The target is a GIY-YIG nuclease family protein from Halobacteria, possibly a single domain of it.

Target sequence: MSLEWSEPYRLAERLDADPPDTGVYRIWYEEQDSTLAYIGESSNIPSRLYNHEQTFGEQGLFAYAERGDLDASHKRQEIETDLIGAYYIETKQAPLAQFGHTDRVPP

Starting binder sequence: QPHRYRRRIDGLIIKYQEGLPESIAEAQLKKGAKFIDKISEDTLKKIYKRVMEKIYEIETPDELWDAIKEEYKKVNQ

Predicted structure:
Amino acid sequence: MSLEWSEPYRLAERLDADPPDTGVYRIWYEEQDSTLAYIGESSNIPSRLYNHEQTFGEQGLFAYAERGDLDASHKRQEIETDLIGAYYIETKQAPLAQFGHTDRVPP
Amino acid sequence: QPHRYRRRIDGLIIKYQEGLPESIAEAQLKKGAKFIDKISEDTLKKIYKRVMEKIYEIETPDELWDAIKEEYKKVNQ
């Protein structure tokens, strides 16, 4: 099952993007587009993106992949963790803000 | 996909560490890697599948590591 990623959108413009309720998403800073800041899953992506705008600000970009076919959270979590693990193995780092308190994310 | 289950286990650990400060989470990852690096991919597959069967019961990073170690012992008996 491959993921169909959306175009990038600014977190500040998330309402125009009209993201789906259910799926996976990734966040990065505009000037660091080769480096992910966060990977997540949700059954309420709009609510999660609202909170993430508070964290990442105007520089934050996101893309989503809809998975409304996955009604169980553990199935979405498997995709989420596969994405996180793939990123970690490739880059030797977790996404910049994946942990709760980080020294790597600019203020 | 030669490291599929190593990748999945690393991602699962990182997901459960989201509430931790980065320095603590990175130290735990490095310490855990010493254990996981010695385990074959086939054994990691068995561990991963067994942990995922009970994933709804796991809430904290310590509980996740305990589950990984427990399933490792069962597979190696």
């Amino acid at each position: 099952m491959s993921l169909e990623w959306s175009e990038p959108y600014r977190l500040a413009e998330r309402l125009d993007a009209d993201p789906p309720d259910t799926g996976v998403y990734r966040i990065w800073y505009e000037e660091q587009d080769s480096t992910l800041a966060y990977i997540g899953e949700s059954s309420n992506i709009p609510s999660r993106l609202y909170n993430h705008e508070q964290t990442f600000g105007e520089q934050g970009l996101f893309a989503y992949a809809e998975r409304g076919d996955l009604d169980a959270s553990h199935k979405r979590q498997e995709i989420e963790t596969d994405l996180i693990g793939a990123y970690y193995i490739e880059t030797k780092q977790a996404p910049l803000a994946q942990f709760g308190h980080t020294d790597r994310v600019p203020p | 996909q030669p490291h599929r289950y190593r990748r999945r286990i690393d991602g699962l650990i990182i997901k459960y560490q989201e509430g931790l400060p980065e320095s603590i989470a990175e130290a735990q990852l490095k310490k855990g890697a010493k254990f996981i690096d010695k385990i074959s991919e086939d054994t990691l597959k068995k561990i991963y599948k067994r942990v995922m069967e009970k994933i709804y019961e796991i809430e904290t990073p310590d509980e996740l590591w305990d589950a990984i170690k427990e399933e490792y012992k069962k597979v190696n008996q």

All structures and binding effects described here were predicted by computer, not measured in a laboratory.

## A25Q and I55T

The first mutant paired A25Q in the binder's second helix with I55T in its third, and the predicted effect was neutral. Q25 kept the alanine's contact with target F99 and added a hydrogen bond to its backbone. T55 traded a faint touch on target H74 for a hydrogen bond to Q77. New hydrogen bonds must repay the cost of displacing water, which may explain the draw. The starting sequence remained the working design.

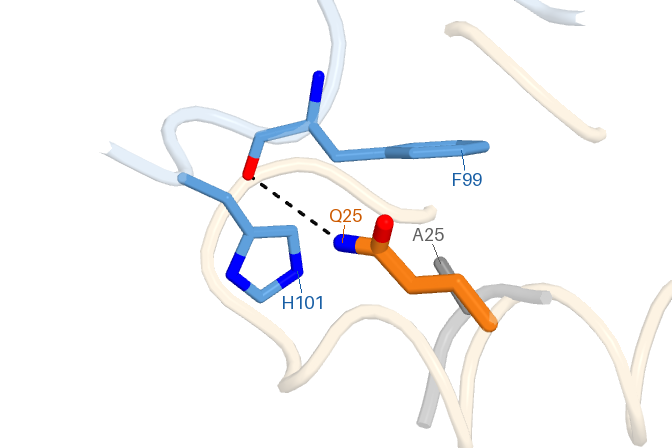
A25Q near target F99 and H101, with the old side chain in gray, the new one in orange and target residues in blue. Throughout, dashed lines are the polar contacts of just the one model drawn; the text goes by what most predictions agree on, which may be fewer bonds.

## I14F

I14F, in the first helix, came out far behind in the prediction. The isoleucine nestled among target I84, Y88, A94 and F99, and phenylalanine reached the same four residues. However, binder D10 lost contact with target Y88, and binder K15 with T81. The rigid ring probably fit this hydrophobic patch poorly and shifted its neighbors, so I14 stayed.

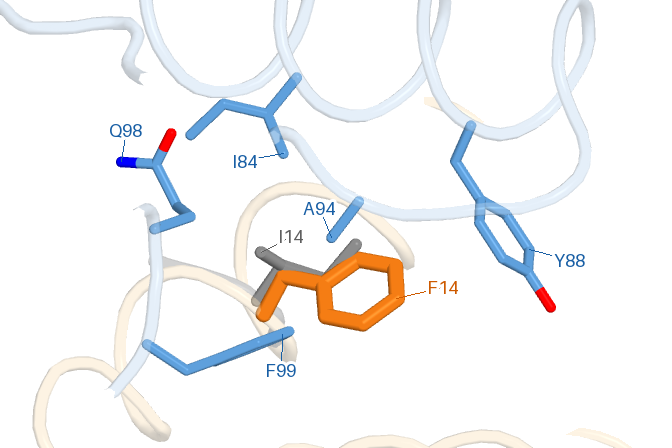
I14F among target I84, Y88, A94, Q98 and F99.

## G11A

G11A added just a methyl group to the first helix, and its predicted effect was strongly negative. Glycine had lain lightly against target T81, I84 and G85; with alanine, the binder could no longer be placed reliably. The two helices likely came too close here to admit any side chain. Glycine was retained.

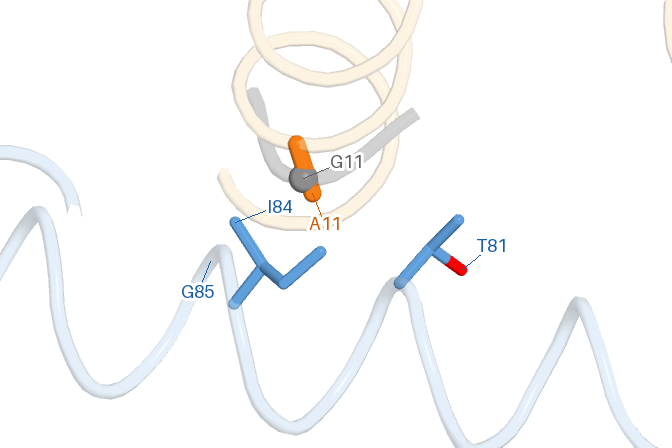
G11A facing target T81, I84 and G85.

## E22P

With E22P, early in the second helix, the mutant came out ahead in the prediction. It gave up a salt bridge to target R104, and the proline only brushed F99 and T102. Nearby, binder G19 gained a backbone hydrogen bond with target F99, while binder E18 moved away from the like-charged E80 but lost its hydrogen bond to Q98. Proline often suits the first turn of a helix and may have steadied the preceding loop. This became the working design.

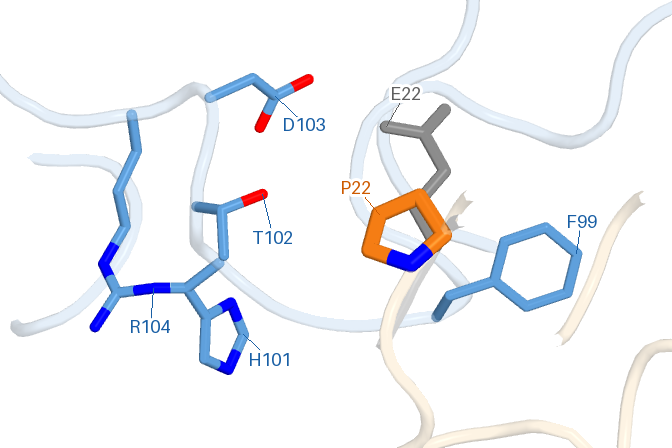
E22P beside target F99, H101, T102, D103 and R104.

## K15D

The predicted effect of K15D, a charge reversal in the first helix, was sharply negative. The lysine had rested against target Q77 and formed a salt bridge with E80. The mutant had no dependable binding pose, plausibly because a short, negative side chain both removed that attraction and repelled E80. The working design kept K15.

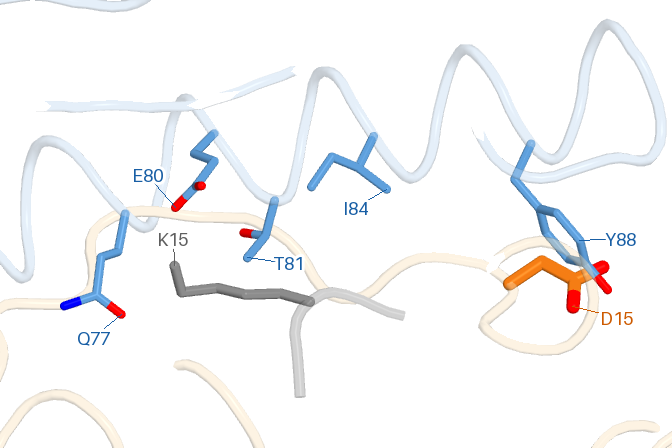
K15D overlaid on the earlier design's pose, with target Q77, E80, T81, I84 and Y88.

## R7I

R7I, also in the first helix, fell a long way behind in the prediction. Arginine had done two jobs, pairing its charged tip with target D82 while lying along G85, A86 and I89. Isoleucine still touched D82, G85 and A86, but lost the salt bridge and the contact with I89. The site seemed to need both length and positive charge, and the mutation was dropped.

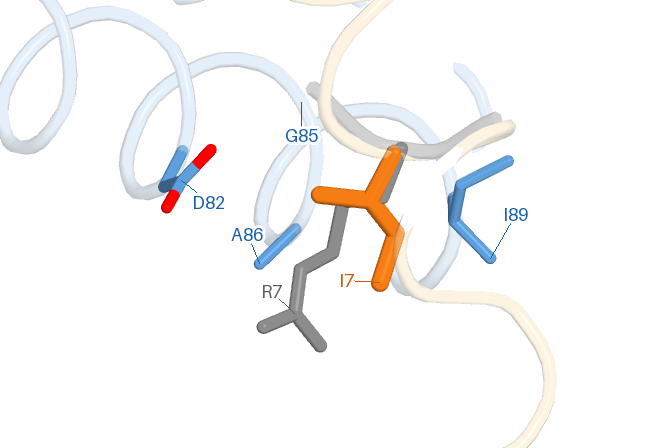
R7I alongside target D82, G85, A86 and I89.

## E18R

For E18R, in the loop after the first helix, the predicted effect was large and negative. Glutamate had leaned on target Y38 and hydrogen-bonded to it, whereas arginine turned to P107 instead. Losing that polar anchor may have hurt, as may bringing a positive charge near target R104. E18 was left in place.

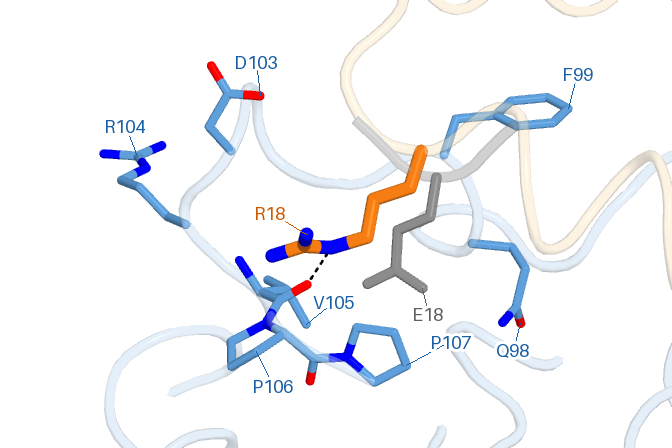
E18R with target Q98, F99 and the stretch from D103 to P107.

## D10F and Q17L

Two first-helix mutations, D10F and Q17L, together came out ahead in the prediction. Aspartate had touched only target Y88, while F10 covered both Y88 and I89. L17 met target F99 as the glutamine had, but with a wholly nonpolar side chain. Elsewhere, binder R6 took over from R7 against target I89, and binder R8 drew back from D82.

Both mutations put hydrophobic groups against hydrophobic target residues, a plausible source of the gain, though their separate shares were unknown. Both entered the working design.

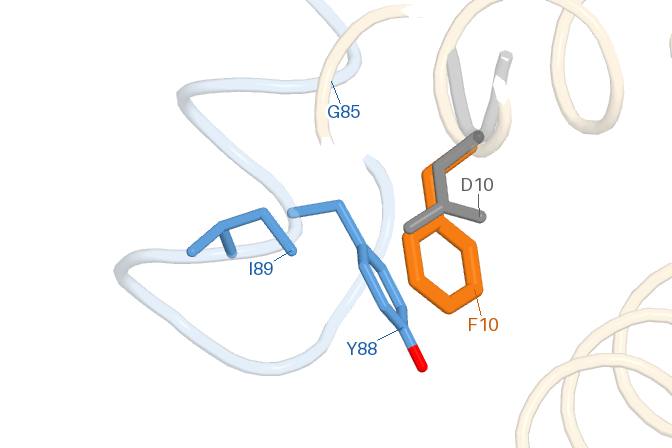
D10F next to target G85, Y88 and I89.

## R8L

R8L, on the same helix, had a positive predicted effect. This arginine had formed a salt bridge with target D82 in the starting design, but by now only grazed it. Leucine settled against T81 and D82, binder R4 gained a salt bridge with target E78, and binder R7 regained I89. A compact side chain apparently served better than an arginine with little left to do, and L8 was carried forward.

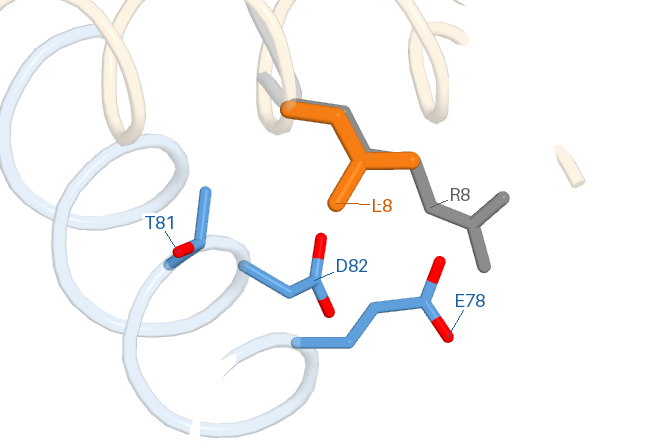
R8L near target E78, T81 and D82.

## L12V and E26D

Combining L12V in the first helix with E26D in the second left the prediction about level. V12 made fuller contact with target T81 than leucine had. The shorter D26 stayed against target F99 but lacked the glutamate's salt bridge to R104. The changes may have offset each other, or neither may have mattered much. Neither was kept.

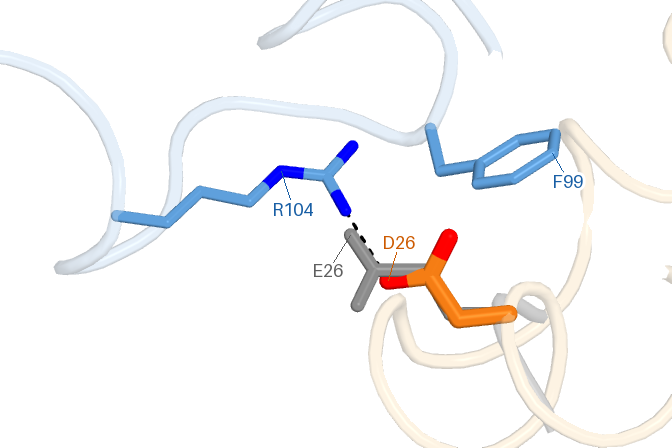
E26D with target F99 and R104.

## L20Y

The loop mutation L20Y came out neither ahead nor behind in the prediction. Leucine and tyrosine both merely skimmed target F99, so the larger ring found little new surface to cover. A hydrogen bond appeared between binder Y48 and target E78 without any evident benefit, and L20 remained.

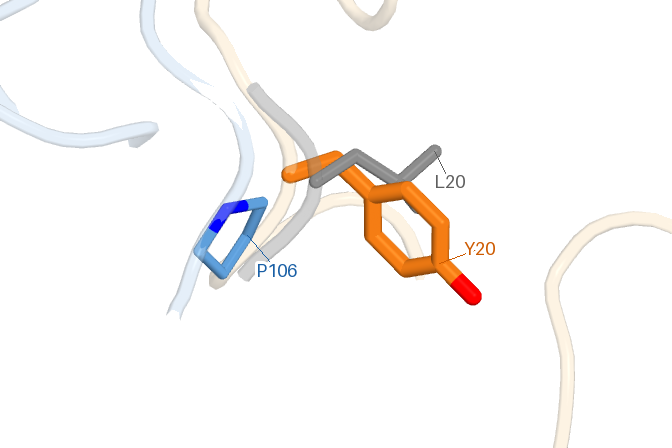
L20Y near target P106.

## R4K and E26K

R4K in the first helix and E26K in the second had a neutral predicted effect together. K4 lost the arginine's salt bridge to target E78 and only just reached D82. K26 still touched target F99 but could not pair with R104. Giving up both bridges at no apparent cost suggested that they were peripheral, perhaps because exposed charges are screened by water. The working design was unchanged.

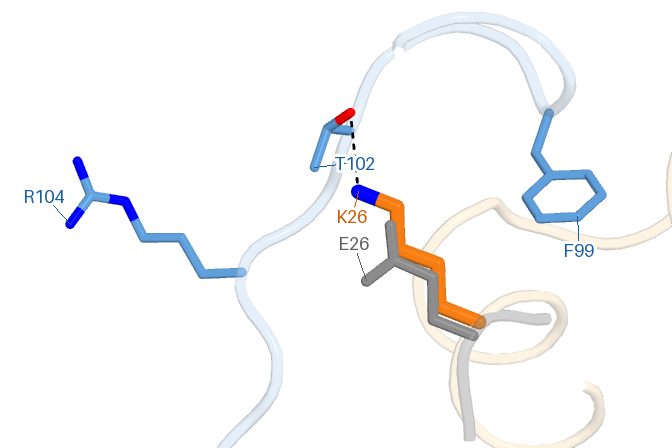
E26K beside target F99, T102 and R104.

## L17M

L17M, late in the first helix, made no real difference to the prediction. Methionine lay against target F99 just as leucine had. The two are similar in size and both hydrophobic, which seemed to be enough here. Leucine stayed.

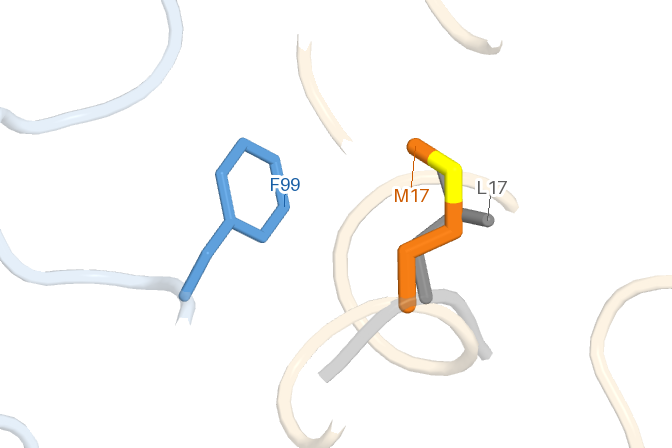
L17M against target F99.

## E26H

In the second helix, E26H came out about even in the prediction. Histidine lost the salt bridge to target R104 and retained only a glancing contact with F99. With no other mutation to mask the effect, this was more direct evidence that the glutamate's contacts were dispensable. The mutation was not adopted.

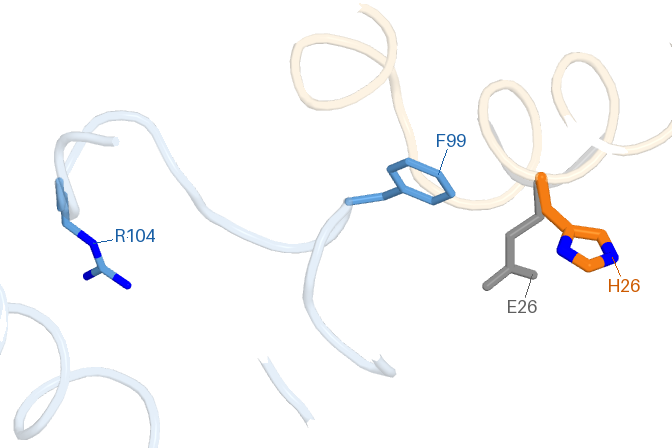
E26H near target F99 and R104.

## E41D

The predicted effect of E41D, in the third helix, was negligible. Neither residue made lasting contact with the target, and the swap preserved the charge, so the interface had little reason to respond. E41 was retained.

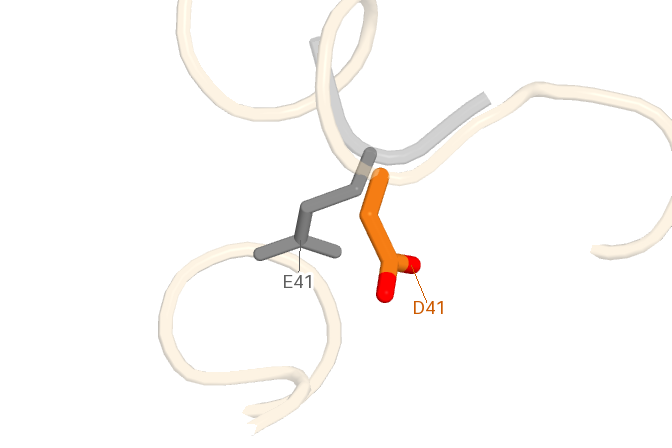
E41D, with no target residue close enough to be shown.

## A25G

A25G, in the second helix, finished level with the working design in the prediction. Removing the methyl group thinned the contact with target F99, while binder L20 gained a backbone hydrogen bond with G100 and binder Y48 a hydrogen bond to E78. Together with the earlier glutamine mutant, this suggested that position 25 tolerated a range of sizes. Alanine stayed.

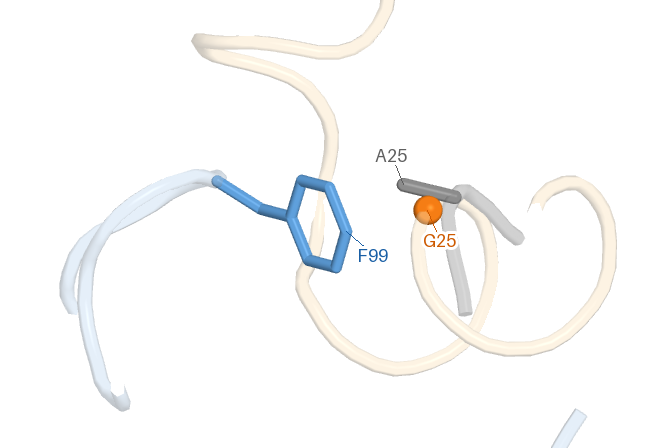
A25G beside target F99.

## The final design

The best design carried R8L, D10F, Q17L and E22P. It came out far ahead of the starting binder in the prediction, with a confidently modelled interface.

Final binder sequence: QPHRYRRLIFGLIIKYLEGLPPSIAEAQLKKGAKFIDKISEDTLKKIYKRVMEKIYEIETPDELWDAIKEEYKKVNQ

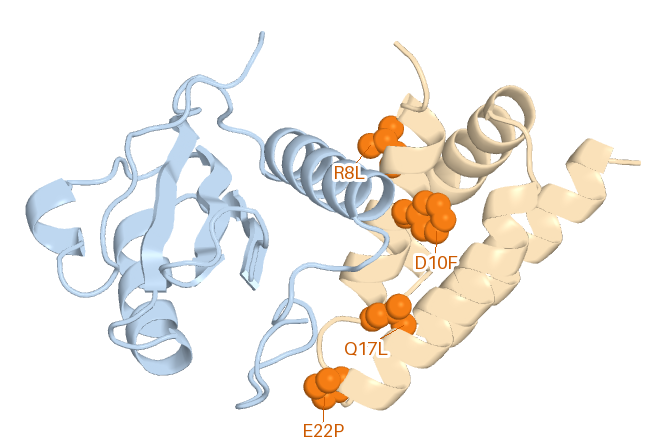
The final complex, with the target in pale blue, the binder in pale orange and the side chains changed from the start as orange spheres.

## What the target wants

The predictions favored a binder whose first helix lay close against the target's helix from E80 to I89. That fit called for glycine at binder position 11 and isoleucine at 14, among target I84, Y88, A94 and F99. Extra bulk was the thing to avoid at both, since even alanine at 11 or phenylalanine at 14 carried a large predicted cost.

Around this center, the predictions favored hydrophobic side chains: leucine at 8 against target T81 and D82, and phenylalanine at 10 over Y88 and I89, in combination with leucine or methionine at 17 against F99. Proline was preferred to glutamate at 22, perhaps for its effect on the backbone.

Three charged binder residues appeared worth preserving: R7 for target D82, K15 for E80, and E18 for hydrogen bonding to Y38 or, in the final design, Q98. The predictions went strongly against isoleucine at 7 and charge reversal at 15 or 18. Positions 4, 12, 20, 25, 26 and 41 tolerated the substitutions tried, so the salt bridges to target E78 and R104 looked optional.